The target was a bacterial CYTH domain-containing protein.

Target sequence: MSQEIEIEFKNLLTEEEYEALVTALAFSTEDRFTQTNYYFETDQFDLREKLAALRIRKKGDTWTATLKEPHVDGLLETHDTLTEEEAYRWMNEQPTTAPNIEGQLASLGIPFKNLSFKGALTTERMEKKYDNTLVVLDRSHFNNVTDYELELEANNAKHGQATFEQLLQKHNIPSRETPNKIQRFFQSLL

Starting minibinder sequence: SYKEVLKLFIDFLEQLIEKTKDPKLRKQLENMRDFIRDNIDSPNPIEIMKNFFKVINKFRRQAKDDPELQRLLRQVDYSYYKLF

Co-folded model of the target and the binder:
């Protein structure tokens, strides 16, 4: 899989469209894996004011805290690895020290102690090679919402666009504006 | 892109301006809209976006008793996630 240039196409699905794609593309439940994002903010929205986002991601047995910020040269990501116990303390609003993230938050003027857990988004993901692209089917759960998403990752914009459009047309799926998962999560808190 | 997000901020401010009856609060919104519009091609769009949310956070506190304005404010709250 190429790491240099990745172009992504995405489309929300109905449950029926999701199930039809699972069958048509011959996905197996053994191909499914789960990841969970736990999202944080302050009650004063200090992260938003700095255009920042903070999450803990559980994938398998690994827990990673990530602070994302825009930067003149792209995206700045700050990481700390946590134990499961440390991650649960964050979720109980008693966060343990995370030296890289605490340091970066301090440089932004954001008190680490003010972090508040906002909830979780759990994704069951399946991936398969498809016509020199990577097709991804996601079933996500958050805030009493379940949604379904088709993604396609490509190294070539024209091929990726054509492949994605043909896949949607073949399965009678309309094109849908699809915000990313973190945006859908926070919008569901309204 | 940053420019697309700034255009969303302009459109959002115009909706707030239309619904805001207090002249002092409306003027604050108009000043921010005009600043973004005049600087849409700025080499420093990140600072403009940060300033937008400072103004919005202040306006949210000043309009806390207006549920229609609070509902409108929530529509823009997470639009910057398009950058990630």

Every structure and effect reported here was computed by a predictive model, and none was measured.

The first mutant carried Tyr80Gln in helix 4 of the binder, where the tyrosine lay against target Arg48, Leu51 and Ala52 and hydrogen-bonded to the Ala52 backbone. The swap greatly weakened predicted binding, and the binder could no longer be placed reliably on the target. Glutamine can form hydrogen bonds too, so the likelier deficit was the broad packing surface of the ring.

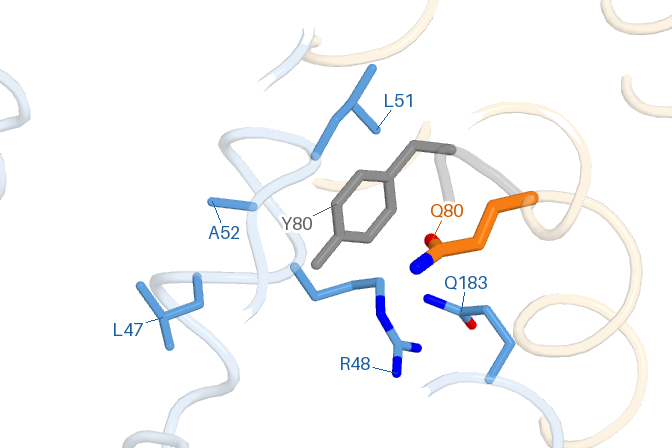
Tyr80Gln is shown near target Arg48, Leu51 and Ala52, with the old side chain gray, the new one orange and target residues blue. Here and below, any dashes link polar atoms that lie close in one sampled model; the text counts only contacts that most of the models share.

The second mutant combined Ser79Asp and Tyr80Trp, replacing a serine that grazed target Gln183 and the same tyrosine. With these swaps, binding would probably be compromised. Asp79 still grazed Gln183 and Trp80 kept the tyrosine's packing partners, but the hydrogen bond to target Ala52 disappeared. Binder Asp77 stopped packing against target Arg48, while binder Ile46 reached target Leu51. The bulkier ring or the added charge could have been responsible.

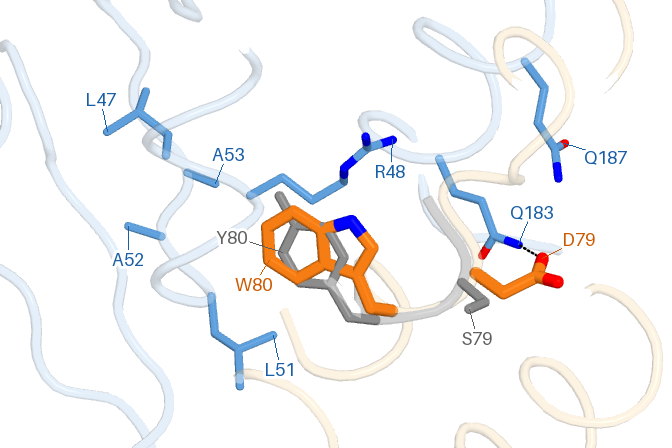
Tyr80Trp and Ser79Asp are shown with target Arg48, Leu51, Ala52 and Gln183.

Lys54His and Tyr81Leu were made together. Binder Lys54, in helix 3, rested against target Glu49, while Tyr81 contacted target Ala53, Ile182, Gln183 and Phe186 and made a backbone hydrogen bond with Asn180. Predicted binding went down relative to the starting design. His54 hydrogen-bonded to Glu49, but the binder shifted and Leu81 met target Tyr39 in place of the tyrosine's partners. Contacts from binder Ile46, Lys50 and Arg74 were also lost. Leucine may have been too small for the tyrosine's site, although the histidine could have contributed.

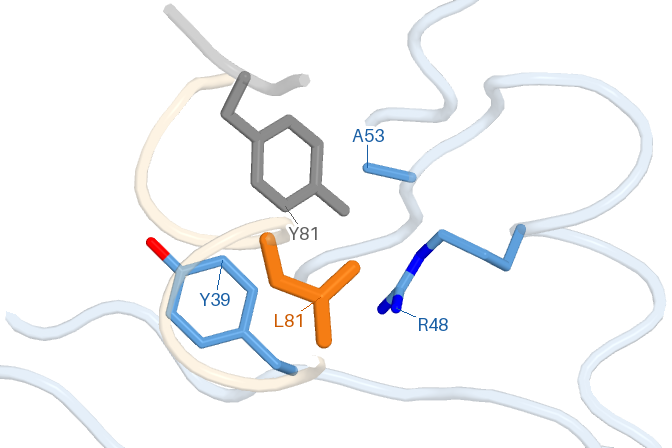
Tyr81Leu is shown with target Tyr39, Arg48 and Ala53, with the old binder laid onto the new pose.

The next mutant paired Phe53Ala with Asp77Arg. Binder Phe53 leaned on target Arg48 and Leu51, and binder Asp77 packed against that arginine and formed a salt bridge with it. The pair sharply weakened modelled binding and left no dependable arrangement of the complex. Alanine removed most of a hydrophobic side chain, and arginine put a positive charge where it would face another, so either was a plausible cause.

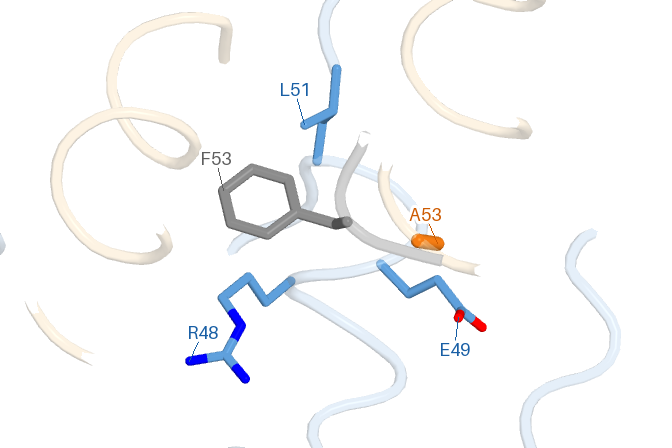
Phe53Ala is overlaid on the earlier pose beside target Arg48, Glu49 and Leu51.

Ser79Asn changed only the binder serine at the edge of target Gln183. Binding would probably be impaired by this swap. Asn79 held no consistent contact, and binder Tyr78 moved from target Phe186 to Pro179 and Gln183. Binder Asn57 lost its hydrogen bond to target Glu49, and binder Asp77 its packing against target Arg48. A small residue at position 79 may have helped its neighbors sit well, which would also fit the mutant containing Ser79Asp.

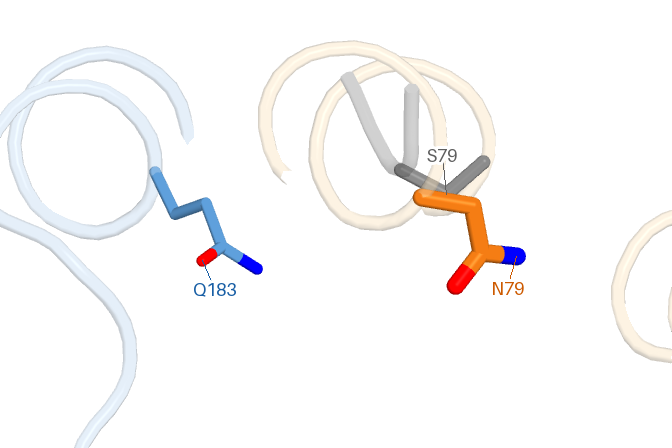
Ser79Asn is shown beside target Gln183.

Arg74Leu replaced a helix 4 arginine that lay against target Leu190. Predicted binding was about level with the starting design, and the swap was not kept. Leu74 touched the same leucine, while binder Tyr81 lost contact with target Ala53. Position 74 apparently offered nonpolar surface, which either leucine or the hydrocarbon portion of arginine could supply.

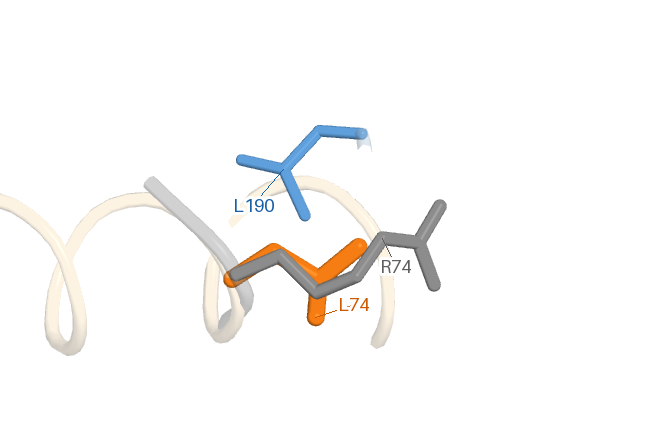
Arg74Leu is shown beside target Leu190.

Lys54His was next combined with Asp77Glu, altering the binder's lysine beside target Glu49 and its salt-bridge partner for target Arg48. These swaps severely weakened computed binding, and no reliable pose emerged. Glutamate retains the negative charge but is one carbon longer, so the salt bridge may have depended on reach as well as charge. An effect of the histidine could not be excluded.

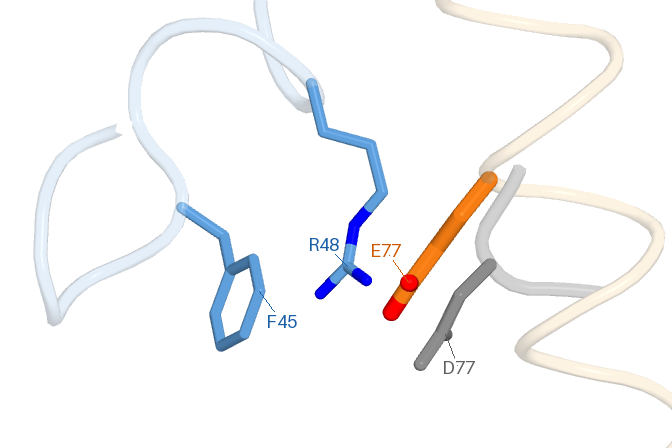
Asp77Glu is overlaid on the earlier pose beside target Phe45 and Arg48.

Lys50Trp replaced a lysine in binder helix 3 that contacted the target's own Lys50 and Leu51. Binding would probably be badly compromised by this change. The placement of the binder became uncertain, so no new contacts could be assigned. A rigid, bulky indole may not have fitted where a slender, flexible chain had lain.

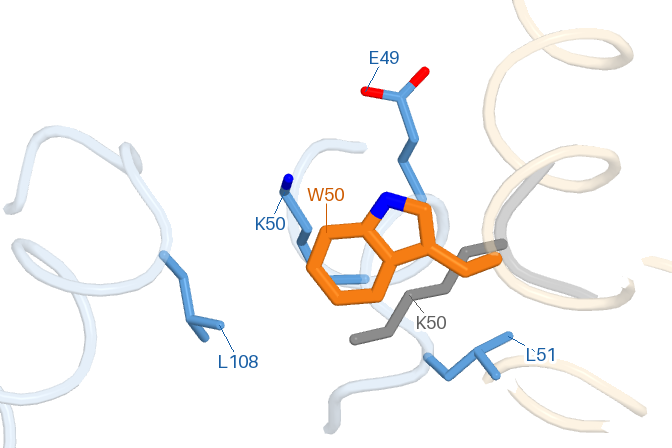
Binder Lys50Trp is overlaid on the earlier pose near target Glu49, Lys50, Leu51 and Leu108.

Phe53Met and Tyr78Leu replaced two binder rings, the first against target Arg48 and Leu51 and the second against target Phe186. Predicted binding went up, and this mutant became the best design so far, with both swaps carried forward. Met53 kept the old partners and added target Glu49, while Leu78 kept Phe186 and added target Gln187. Binder Tyr2 gained a hydrogen bond to the backbone of target Gly74, and binder Tyr81 lost target Ala53. The aliphatic chains may have conformed better to the surface, though neither swap could be credited alone.

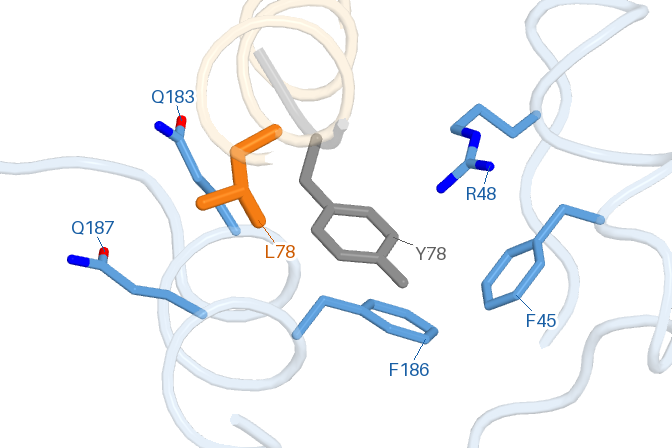
Tyr78Leu is shown with target Gln183, Phe186 and Gln187.

On that background, Asp77Thr was paired with Leu83Met. The aspartate formed the salt bridge to target Arg48, and the leucine touched target Leu51 and Pro70. The swaps greatly weakened predicted binding, leaving no trustworthy model of the complex. Neutral threonine cannot form a salt bridge, and this loss was a likely cause given the earlier mutants at position 77, although the methionine's share was unknown.

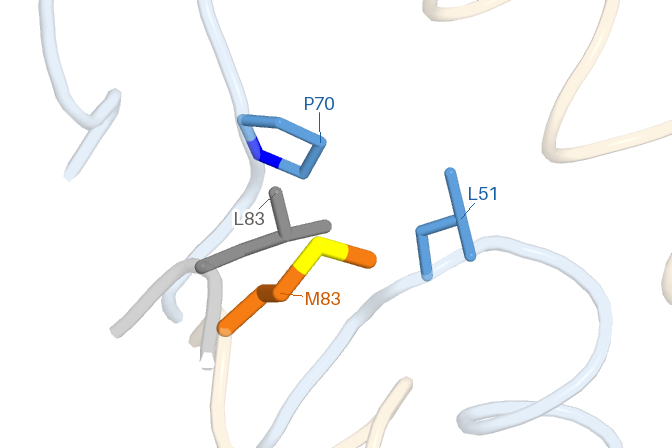
Leu83Met is overlaid on the earlier pose beside target Leu51 and Pro70.

Another mutant carried Arg60Met and Tyr80Leu. Binder Arg60 sat near the like charge of target Arg48, while Tyr80 packed against target Arg48 and Leu51 and hydrogen-bonded to the Ala52 backbone. With both swaps, binding would probably be much poorer than in the best design so far. Met60 only brushed Arg48, Leu80 kept the packing partners without the hydrogen bond, and binder Asn57 gained packing against target Glu49. Any relief of charge repulsion was apparently outweighed, perhaps by loss of the ring or its hydroxyl.

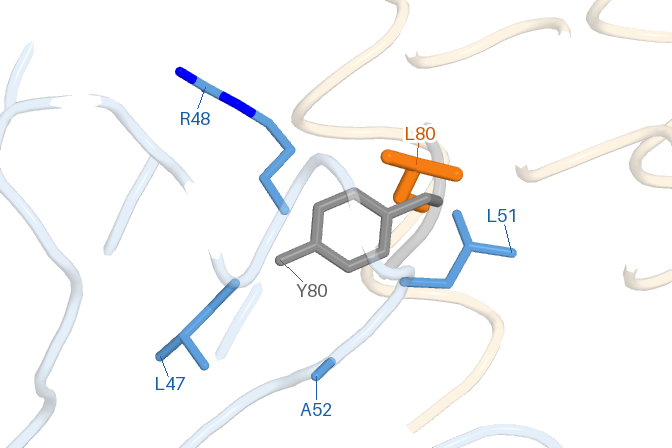
Tyr80Leu is shown with target Leu47, Arg48, Leu51 and Ala52.

Lys54His was then paired with Tyr81Glu. The binder lysine touched target Glu49 and lay near the positive charge of target Lys50, while the tyrosine engaged target Asn180, Ile182, Gln183 and Phe186. Computed binding fell far below that of the best design so far, and the binder found no well-defined position. Placing a carboxylate against isoleucine and phenylalanine was probably costly, but Lys54His had again accompanied a decline and may have shared the blame.

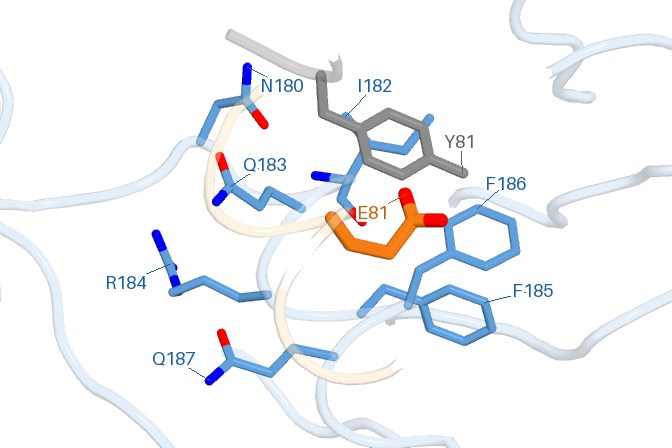
Tyr81Glu is overlaid on the earlier pose near target Asn180, Ile182, Gln183 and Phe186.

Tyr80Phe removed just the hydroxyl from the binder tyrosine that contacted target Arg48, Leu51 and the Ala52 backbone. The swap left predicted binding essentially as it was and was not adopted. Phe80 still lay against Arg48 and Leu51 without the hydrogen bond, and binder Lys50 lost contact with target Lys50. Taken with the glutamine, tryptophan and leucine mutants, this suggested that a ring of this size mattered more than the hydrogen bond.

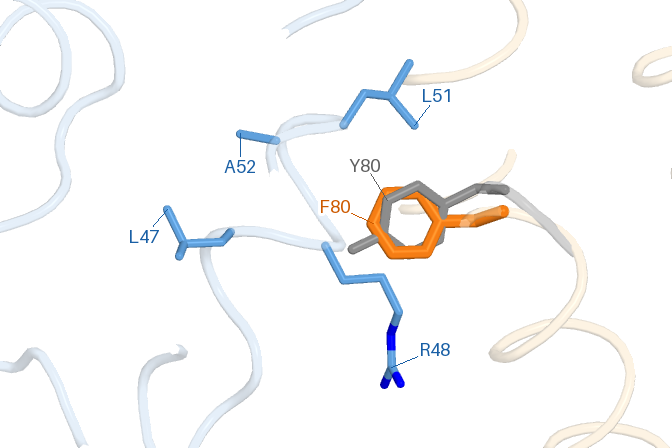
Tyr80Phe is shown with target Leu47, Arg48, Leu51 and Ala52.

Leu25Gln changed a residue in binder helix 2 that had no persistent contact with the target. Binding would probably be improved by the swap, which was retained in the new best design so far. Gln25 likewise stayed off the target. Binder Tyr80 regained packing against target Ala52, and binder Tyr2 lost its hydrogen bond to target Gly74. These contacts did not explain the gain, and an indirect effect on the binder's helices was only a possibility.

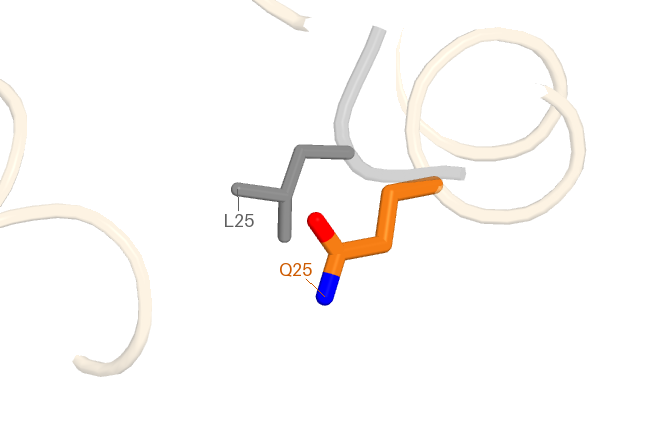
Leu25Gln is shown with the old binder laid onto the new pose and no target residue near enough to draw.

Gln15Arg altered a position in binder helix 1 that also lacked a lasting target contact. Predicted binding was down against the best design so far, and the swap was discarded. Arg15 found no steady partner. Binder Tyr2 gained contacts with target Pro70 and the Gly74 backbone, and binder Met53 with target Leu51. Meanwhile binder Lys50 and Tyr80 lost packing against target Lys50 and Ala52, respectively, and binder Asn57 lost its hydrogen bond to target Glu49. How the arginine caused this exchange was unclear.

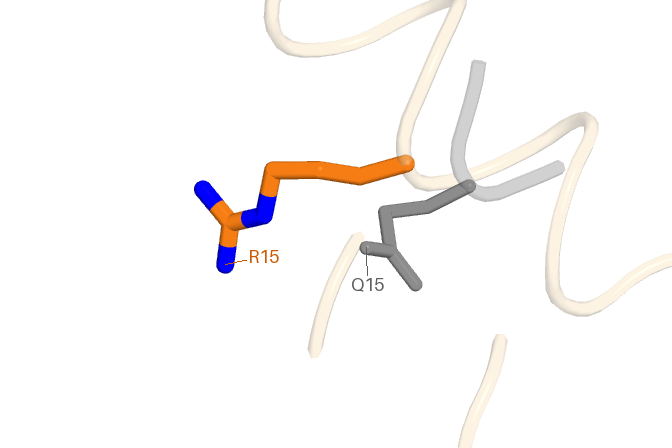
Gln15Arg is shown with the old binder laid onto the new pose and no target residue within drawing range.

The best design overall carried Leu25Gln, Phe53Met and Tyr78Leu. Its interface was modelled with confidence, and it was predicted to bind far better than the starting design.

Final sequence: SYKEVLKLFIDFLEQLIEKTKDPKQRKQLENMRDFIRDNIDSPNPIEIMKNFMKVINKFRRQAKDDPELQRLLRQVDLSYYKLF

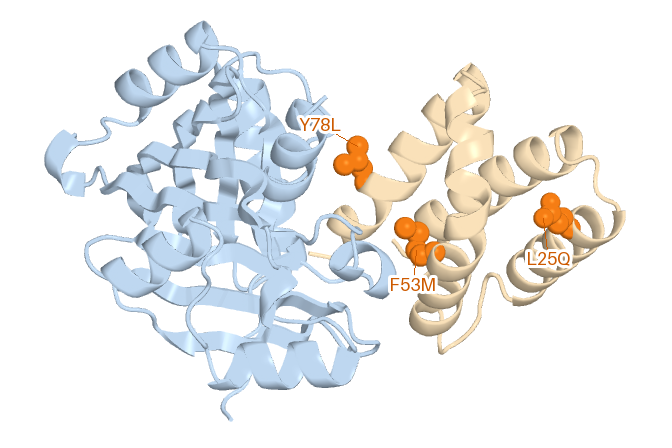
The final complex is shown with the target pale blue, the binder pale orange and the side chains that differ from the start as orange spheres.

Overall, the predictions favored a binder that used helices 3 and 4 to cover target Arg48 to Ala53, the region around Pro70, and the stretch from Asn180 to Leu190. Near target Arg48, they favored a short acidic residue at binder position 77 and tyrosine or phenylalanine at 80. Tyrosine at 81 suited target Ile182, Gln183 and Phe186, although the evidence for both 77 and 81 came from paired swaps. Methionine at 53 and leucine at 78 were preferred as a pair, position 74 accepted arginine or leucine, and glutamine at 25 helped from outside the interface. Binder Ile46, Met49, Leu83 and Phe84 supplied nonpolar packing around target Leu51 and Pro70, and binder Asn57 hydrogen-bonded to target Glu49, but none of these was tested alone. The predictions disfavored tryptophan at binder position 50, asparagine at 79, glutamine at 80 and arginine at 15, along with every combination that replaced Asp77 or Tyr81, introduced His54, or put leucine or tryptophan at 80.